Designing a minibinder against ribosome-binding factor A

The chemical problem at this site was to cover exposed, largely uncharged strands while satisfying the charged helices and loops around them. A binder had to place greasy side chains on the first without burying unpaired charges on the second. The target was ribosome-binding factor A from the Patescibacteria group, and the binder was a helical protein of 70 residues. All structures and effects here came from computation, not from experiment.

Target sequence: MFSRIDRLNELLKREIGEILLKEEDFDRDILVTITEVDVSGDLSEAKVFVSVMPANRRQEIMRSLNSDIYEIQKMLDRKLNIKKVPKIIFYEEKRVEEAGRIEELISKIHKDDS

Starting binder: SPEETADRFQGLQLENAELIREMLANNDNSPGAFARAMGLVDEQREVAGDDPARRRQADRFERHLEQLRQ

Modelled complex:
């Protein structure tokens, strides 16, 4: 069964996803999806992981989301109608970050082999 | 319910985003891969109904798939 933190992670994922769909004005060529939400153990903060395609627009979108974070937080607070909503912070999706790091390491191994 | 619809749409777009990333990573533009990805767009549109935000999102997925065909 799901824990309290798991239930909160899923609730935040759904509601933040809805806010982004309805309130953010992303370019027609840009896909933004929420891939994971990690609420802290003390429930005070939530890491919100996003995927951005294409990759060359990723930094632009991450800056835009974090620039809008106060307004996004306000909409989330109103929507959830609970006493304390975790403070959200947007991050690049973990799997993209991990894949890029592995690819960089592999590239270094091949160079050293020559 | 509105909650279930939101969960369904979210699940579909995550599945389609993952499929598109796999297609890019494997350089897979086969007719089968495109058919699967377009099938997910069709499901997204069904769940979206007349919701303009969800329809715009499904359109973005289709646009991305068309770019892969290049």
């Amino acid at each position: 069964m799901f824990s309290r933190i798991d239930r909160l992670n899923e609730l935040l994922k759904r509601e933040i996803g809805e806010i982004l769909l309805k309130e953010e004005d992303f370019d027609r060529d840009i896909l933004v999806t929420i891939t994971e939400v990690d609420v802290s153990g003390d429930l005070s903060e939530a890491k919100v992981f996003v995927s951005v395609m294409p990759a060359n627009r990723r930094q632009e979108i991450m800056r835009s989301l974090n620039s809008d974070i106060y307004e996004i937080q306000k909409m989330l607070d109103r929507k959830l109608n609970i006493k304390k909503v975790p403070k959200i912070i947007f991050y690049e999706e973990k799997r993209v970050e991990e894949a890029g790091r592995i690819e960089e390491l592999i590239s270094k191994i091949h160079k050293d082999d020559s | 319910s509105p909650e279930e619809t939101a969960d369904r749409f979210q699940g579909l777009q995550l599945e389609n985003a993952e499929l598109i990333r796999e297609m890019l990573a494997n350089n897979d533009n086969s007719p089968g891969a495109f058919a699967r990805a377009m099938g997910l767009v069709d499901e997204q549109r069904e769940v979206a109904g007349d919701d303009p935000a969800r329809r715009r999102q499904a359109d973005r997925f289709e646009r991305h798939l068309e770019q892969l065909r290049q």

The binder met the target with its first and third helices. Each round was compared with the baseline, meaning the best design up to that point, and its changes were kept only if they improved on it.

Round 1. With Gln13 to Glu and His64 to Glu, one would expect the binder to bind far more weakly. No reliable complex emerged. Gln13 had rested on target Thr33, while His64 had covered target Leu31, Met53 and Pro54 and hydrogen-bonded to the Met53 backbone. Carboxylates probably suited these uncharged surfaces poorly, though either change could have been responsible.

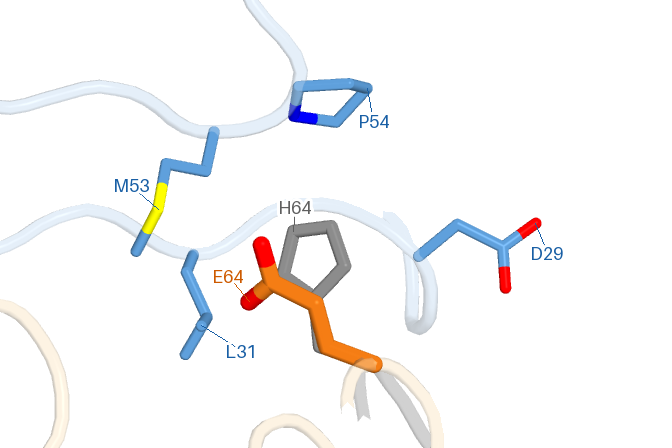
His64 to Glu, overlaid on the earlier pose near target Leu31, Met53 and Pro54, with the old side chain gray, the new one orange and target residues blue. The close-ups each come from a single predicted structure, whose polar contacts are dashed; only those that persist from model to model count as bonds in the text.

Round 2. When Arg54 went to Glu and Phe61 to Tyr, predicted binding fell sharply. The variant's placement was uncertain. In the third helix, Arg54 had formed a salt bridge with target Glu18 and Phe61 had touched target Leu31. Reversing the charge at 54 plausibly turned attraction into repulsion, but that change was not tested alone.

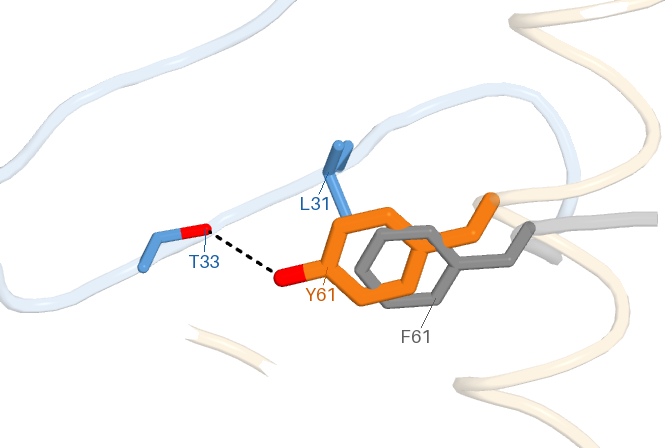
Phe61 to Tyr beside target Leu31 and Thr33.

Round 3. Phe61 to Tyr with Arg63 to Glu weakened predicted binding. Tyr61 stayed on target Leu31 and added a hydrogen bond to target Thr33. Arg63, however, had bonded to the backbone of target Arg28 and paired with Asp29 in the same loop, whereas Glu63 merely lay against that like-charged aspartate. The loss may have outweighed the gain.

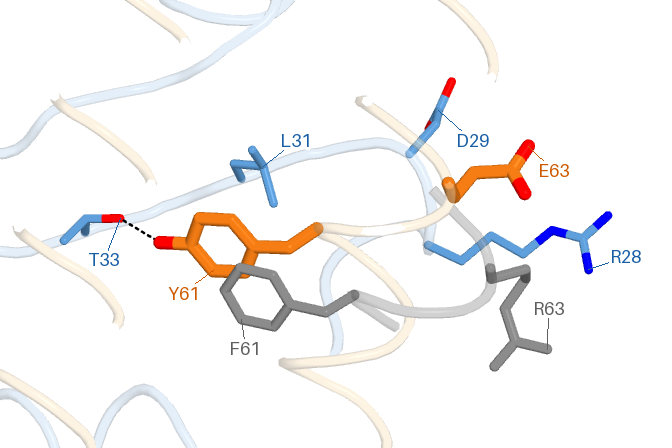
Arg63 to Glu and Phe61 to Tyr with target Arg28, Asp29, Leu31 and Thr33.

Round 4. Carrying Phe9 to Glu and Leu14 to Ile, the binder was severely impaired in modelled binding. It found no dependable position. These first-helix residues had contacted target Leu21 and Thr35, respectively. Putting a charge against leucine was a likely cost, and the differently branched isoleucine may have added another.

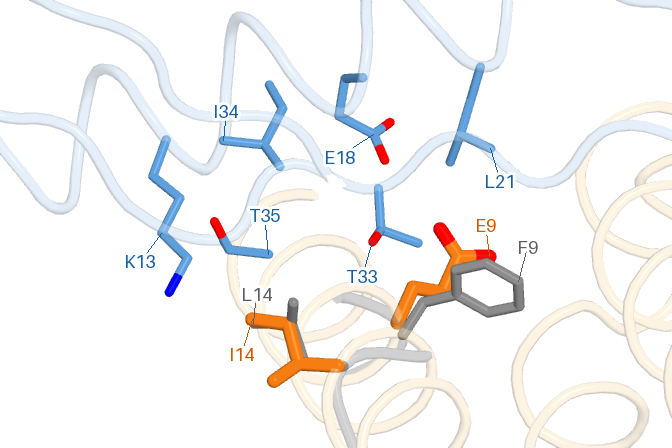
Leu14 to Ile and Phe9 to Glu, overlaid on the earlier pose near target Leu21 and Thr35.

Round 5. The Glu18 to Leu variant showed better predicted binding. The binder's glutamate had paired with target Arg95. Leucine instead reached target Val96, Ile102 and Leu105, and binder Leu14 picked up target Thr33 and Ile109. Burying this hydrophobic patch was apparently worth more than the salt bridge. Leu18 entered the baseline.

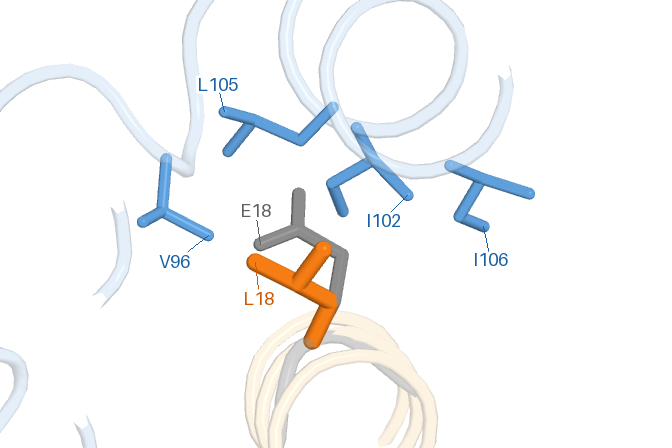
Glu18 to Leu near target Val96, Ile102 and Leu105, with the old binder overlaid on the new pose.

Round 6. Given Gln13 to Pro and Arg21 to Ile, one would expect much weaker binding. The model could not place this variant with confidence. Gln13 had touched target Thr33, and Arg21 had reached target Ser51, Met53, Val96 and Glu97. Proline interrupts a helix's backbone hydrogen bonds, making it the natural suspect, so this said little about position 21.

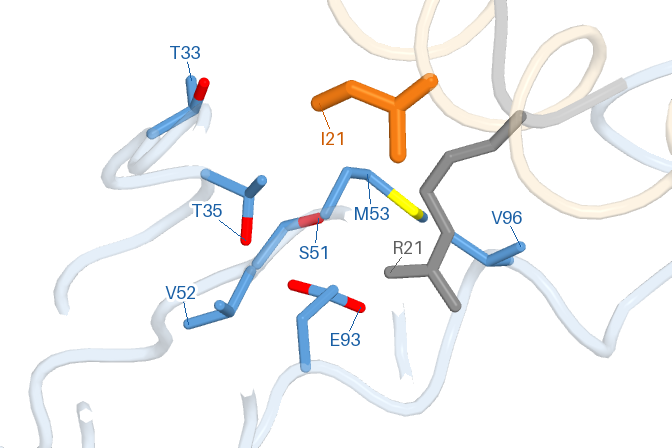
Arg21 to Ile near target Ser51, Met53 and Val96.

Round 7. On changing Arg60 to His, computed binding went down. From the third helix, arginine had hydrogen-bonded to the backbone of target Phe26 and Asp27. Histidine kept only the contact with target Arg28, presumably being too short to reach those loop carbonyls.

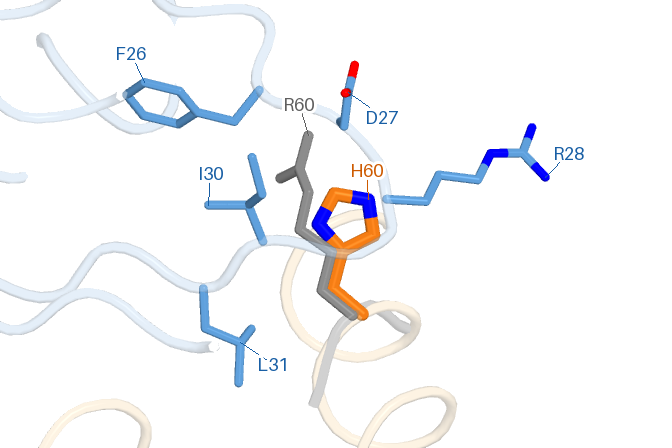
Arg60 to His beside target Phe26, Asp27 and Arg28.

Round 8. Glu3 to Asp, Gln10 to Asn and Leu14 to Ala left predicted binding about as it was. Asp3 added a salt bridge to target Arg14, and Asn10 bonded to that residue's backbone, which Gln10 had only grazed. Ala14 gave up most of leucine's contact with target Thr33, Thr35 and Ile109. Gains and losses may have cancelled, and the baseline stood.

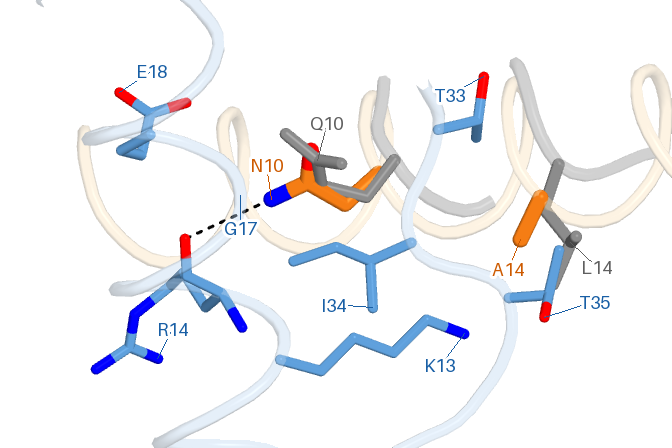
Leu14 to Ala and Gln10 to Asn near target Arg14, Thr33 and Thr35.

Round 9. Carrying Glu3 to Asp, Arg21 to Ala and Arg54 to Tyr, the binder was improved in predicted binding. Asp3 again paired with target Arg14. Ala21 retained only target Val96, losing arginine's polar bonds but also its proximity to the like-charged target Arg58. Tyr54 replaced the salt bridge to target Glu18 with a hydrogen bond and lay across target Leu21 and Lys22. Removing two cations from positive surroundings may have helped, but no single change could be credited. All three joined the baseline.

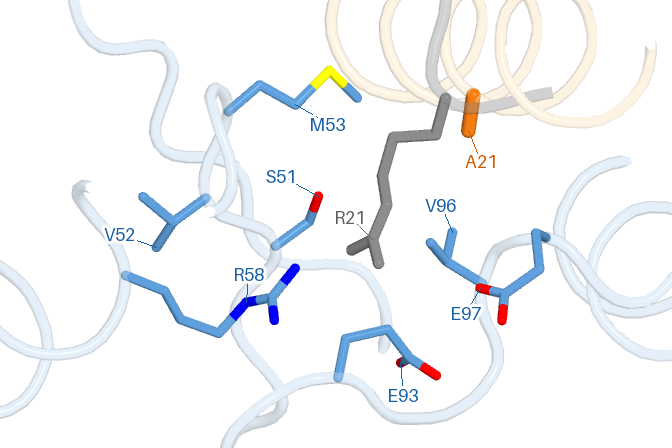
Arg21 to Ala near target Ser51, Arg58, Val96 and Glu97.

Round 10. The variant with Gln13 to Ile, Ala25 to His and Phe61 to Tyr showed poorer computed binding. Positions 13 and 61 still touched target Thr33 and Leu31. His25 bonded to the backbone of target Glu97, which alanine had simply touched, while binder Ala21 lost target Val96. These contacts did not clearly explain the decline.

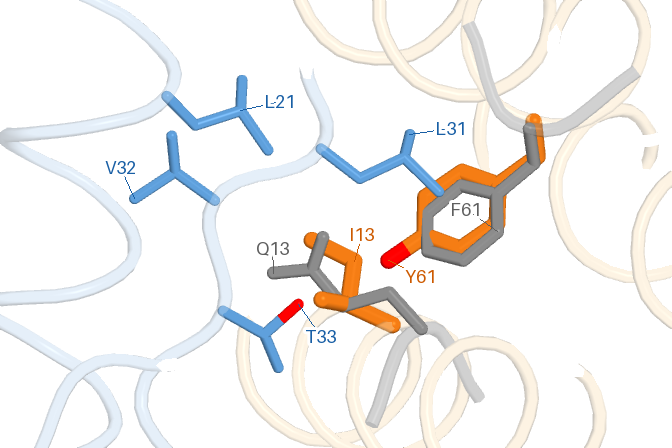
Gln13 to Ile and Phe61 to Tyr beside target Leu31 and Thr33.

Round 11. With Ala25 to Val and Gln57 to Lys, one would expect far weaker binding. No convincing arrangement was found. Ala25 had sat against target Glu97. Gln57 had lain on target Leu21 and hydrogen-bonded to the strand backbone at Val32, a job probably better suited to a neutral amide than to a charged amine. Valine, a poorer helix former, may also have contributed.

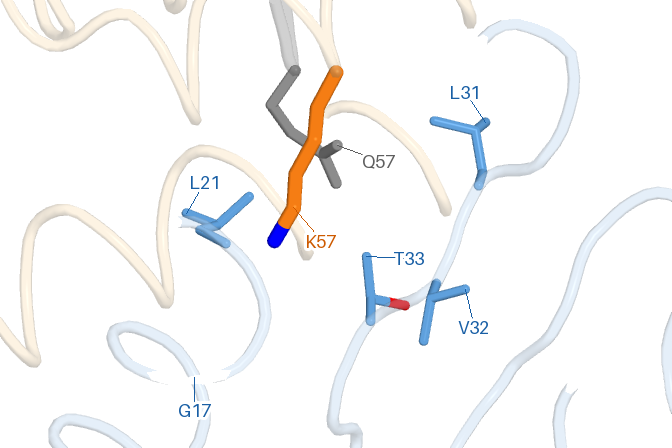
Gln57 to Lys, overlaid on the earlier pose near target Leu21 and Val32.

Round 12. When Ile20 became Met, predicted binding dropped. Isoleucine had rested on target Met53, but methionine held no lasting contact, and binder Gln10 lost its hydrogen bonds to target Gly17 and Glu18. Both side chains are hydrophobic, so isoleucine's compact shape seemed to matter.

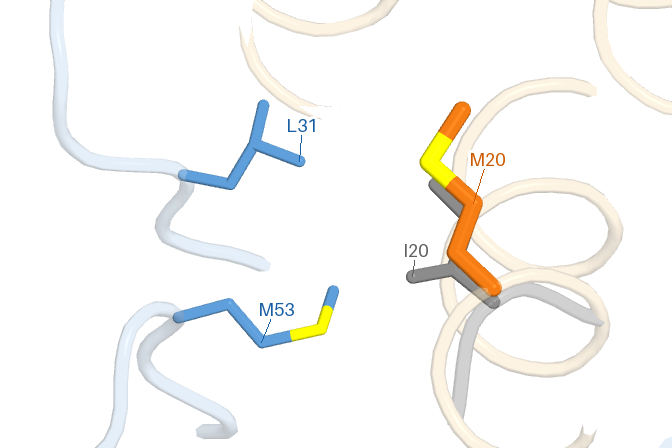
Ile20 to Met near target Leu31 and Met53.

Round 13. Gln57 to Asn with Phe61 to Glu greatly weakened modelled binding. The docking was unreliable. The shorter amide may have fallen short of the target Val32 backbone, and a carboxylate was an unlikely substitute for the ring on target Leu31.

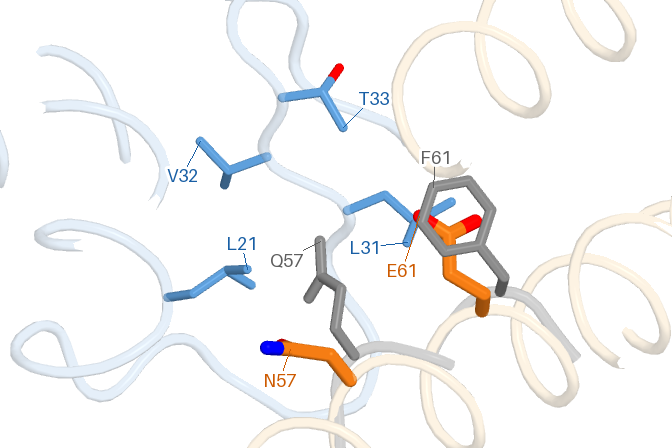
Gln57 to Asn and Phe61 to Glu, overlaid on the earlier pose near target Leu31 and Val32.

Round 14. Carrying Ala6 to Leu, Asp7 to Ser and Phe9 to Met, the binder was heavily impaired in predicted binding. Leu6 kept alanine's contacts with target Arg14 and Glu18, but Ser7 lost the salt bridge to Arg14 and Met9 let go of target Leu21. The first helix appeared to lose two anchors on the target's helix at once.

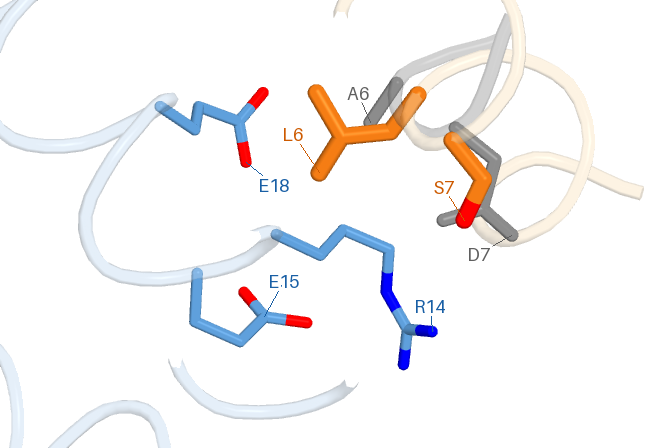
Ala6 to Leu and Asp7 to Ser beside target Arg14, Glu15 and Glu18.

Round 15. The Ala6 to Gln variant showed poorer predicted binding. Glutamine stayed against target Arg14 and Glu18 and gained a hydrogen bond to target Glu15. Yet binder Asp3 lost its salt bridge, and binder Gln10 its bond to target Gly17. A larger residue probably disturbed the close approach of the two helices.

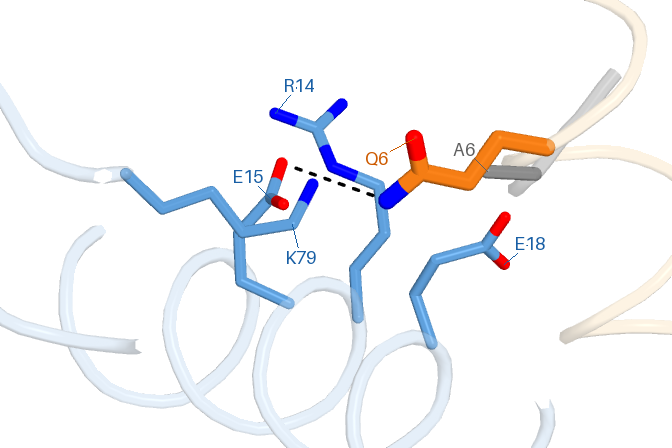
Ala6 to Gln beside target Arg14, Glu15 and Glu18.

Round 16. With Gly11 to Ile and Leu14 to Ile, one would expect much weaker binding. Ile11 pressed on target Ile109, which glycine had only brushed. Ile14 kept that partner but lost target Thr35, and binder Gln10 came away from target Gly17. The two branched side chains may have pushed the first helix out of place.

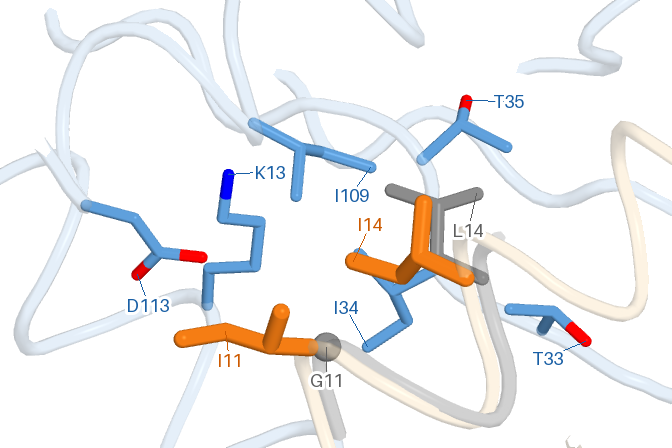
Leu14 to Ile and Gly11 to Ile near target Thr35 and Ile109.

Round 17. When Leu14 went to Ala and Leu24 to Glu, predicted binding went up. Ala14 kept target Thr35 but released Ile109, and binder Leu18 moved from target Leu105 and Ile106 to Thr35 and Glu93. Position 24 had no persistent target contact before or after. Since Ala14 had also appeared in the neutral round 8, the source of the gain remained unclear. Both changes were kept.

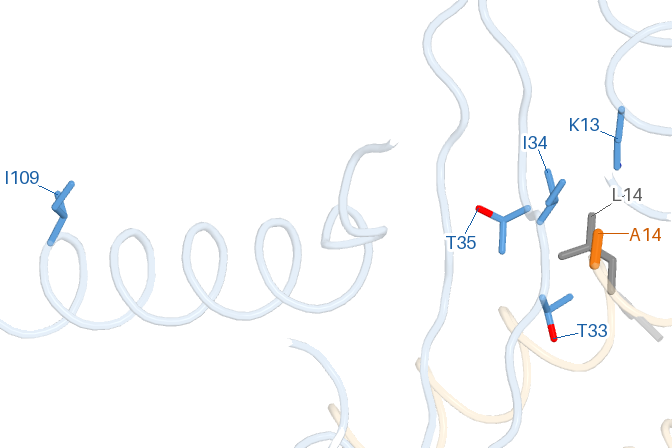
Leu14 to Ala near target Thr33, Thr35 and Ile109.

That design was the best overall, with a confidently modelled interface and far better predicted binding than the start. It carried Glu3 to Asp, Leu14 to Ala, Glu18 to Leu, Arg21 to Ala, Leu24 to Glu and Arg54 to Tyr.

Final binder: SPDETADRFQGLQAENALLIAEMEANNDNSPGAFARAMGLVDEQREVAGDDPAYRRQADRFERHLEQLRQ

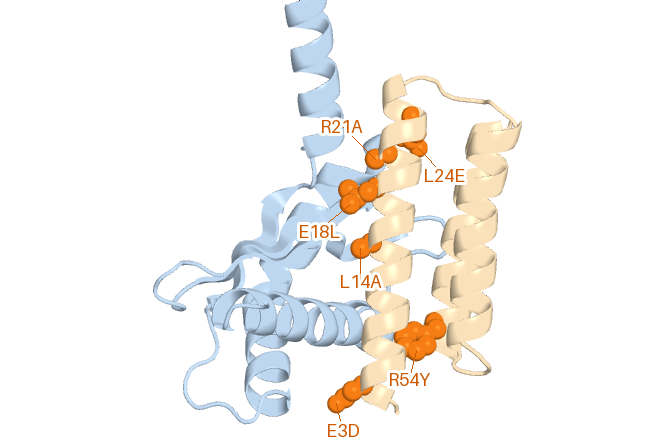
The final complex, with the target pale blue, the binder pale orange and side chains that differ from the start as orange spheres.

Single changes gave the clearest picture of what this target wanted. The predictions favored a small residue at binder position 6, leucine over glutamate at 18, isoleucine over methionine at 20, and arginine at 60 to reach the target's loop backbone.

With less certainty, since these were changed in groups, they favored acids at binder positions 3 and 7 facing target Arg14, and aromatic rings at 9 and 54 over target Leu21. Along the target's strands they favored the binder's Gln13, Gln57, Phe61 and His64, with Arg63 pairing with target Asp29 in the adjoining loop. Alanine sufficed at binder positions 14 and 21.

The predictions argued against acids on the target's hydrophobic patches or facing its carboxylates, proline within the first helix, and extra bulk where that helix lay close. They also gave little reason to chase a new hydrogen bond at the expense of existing contacts.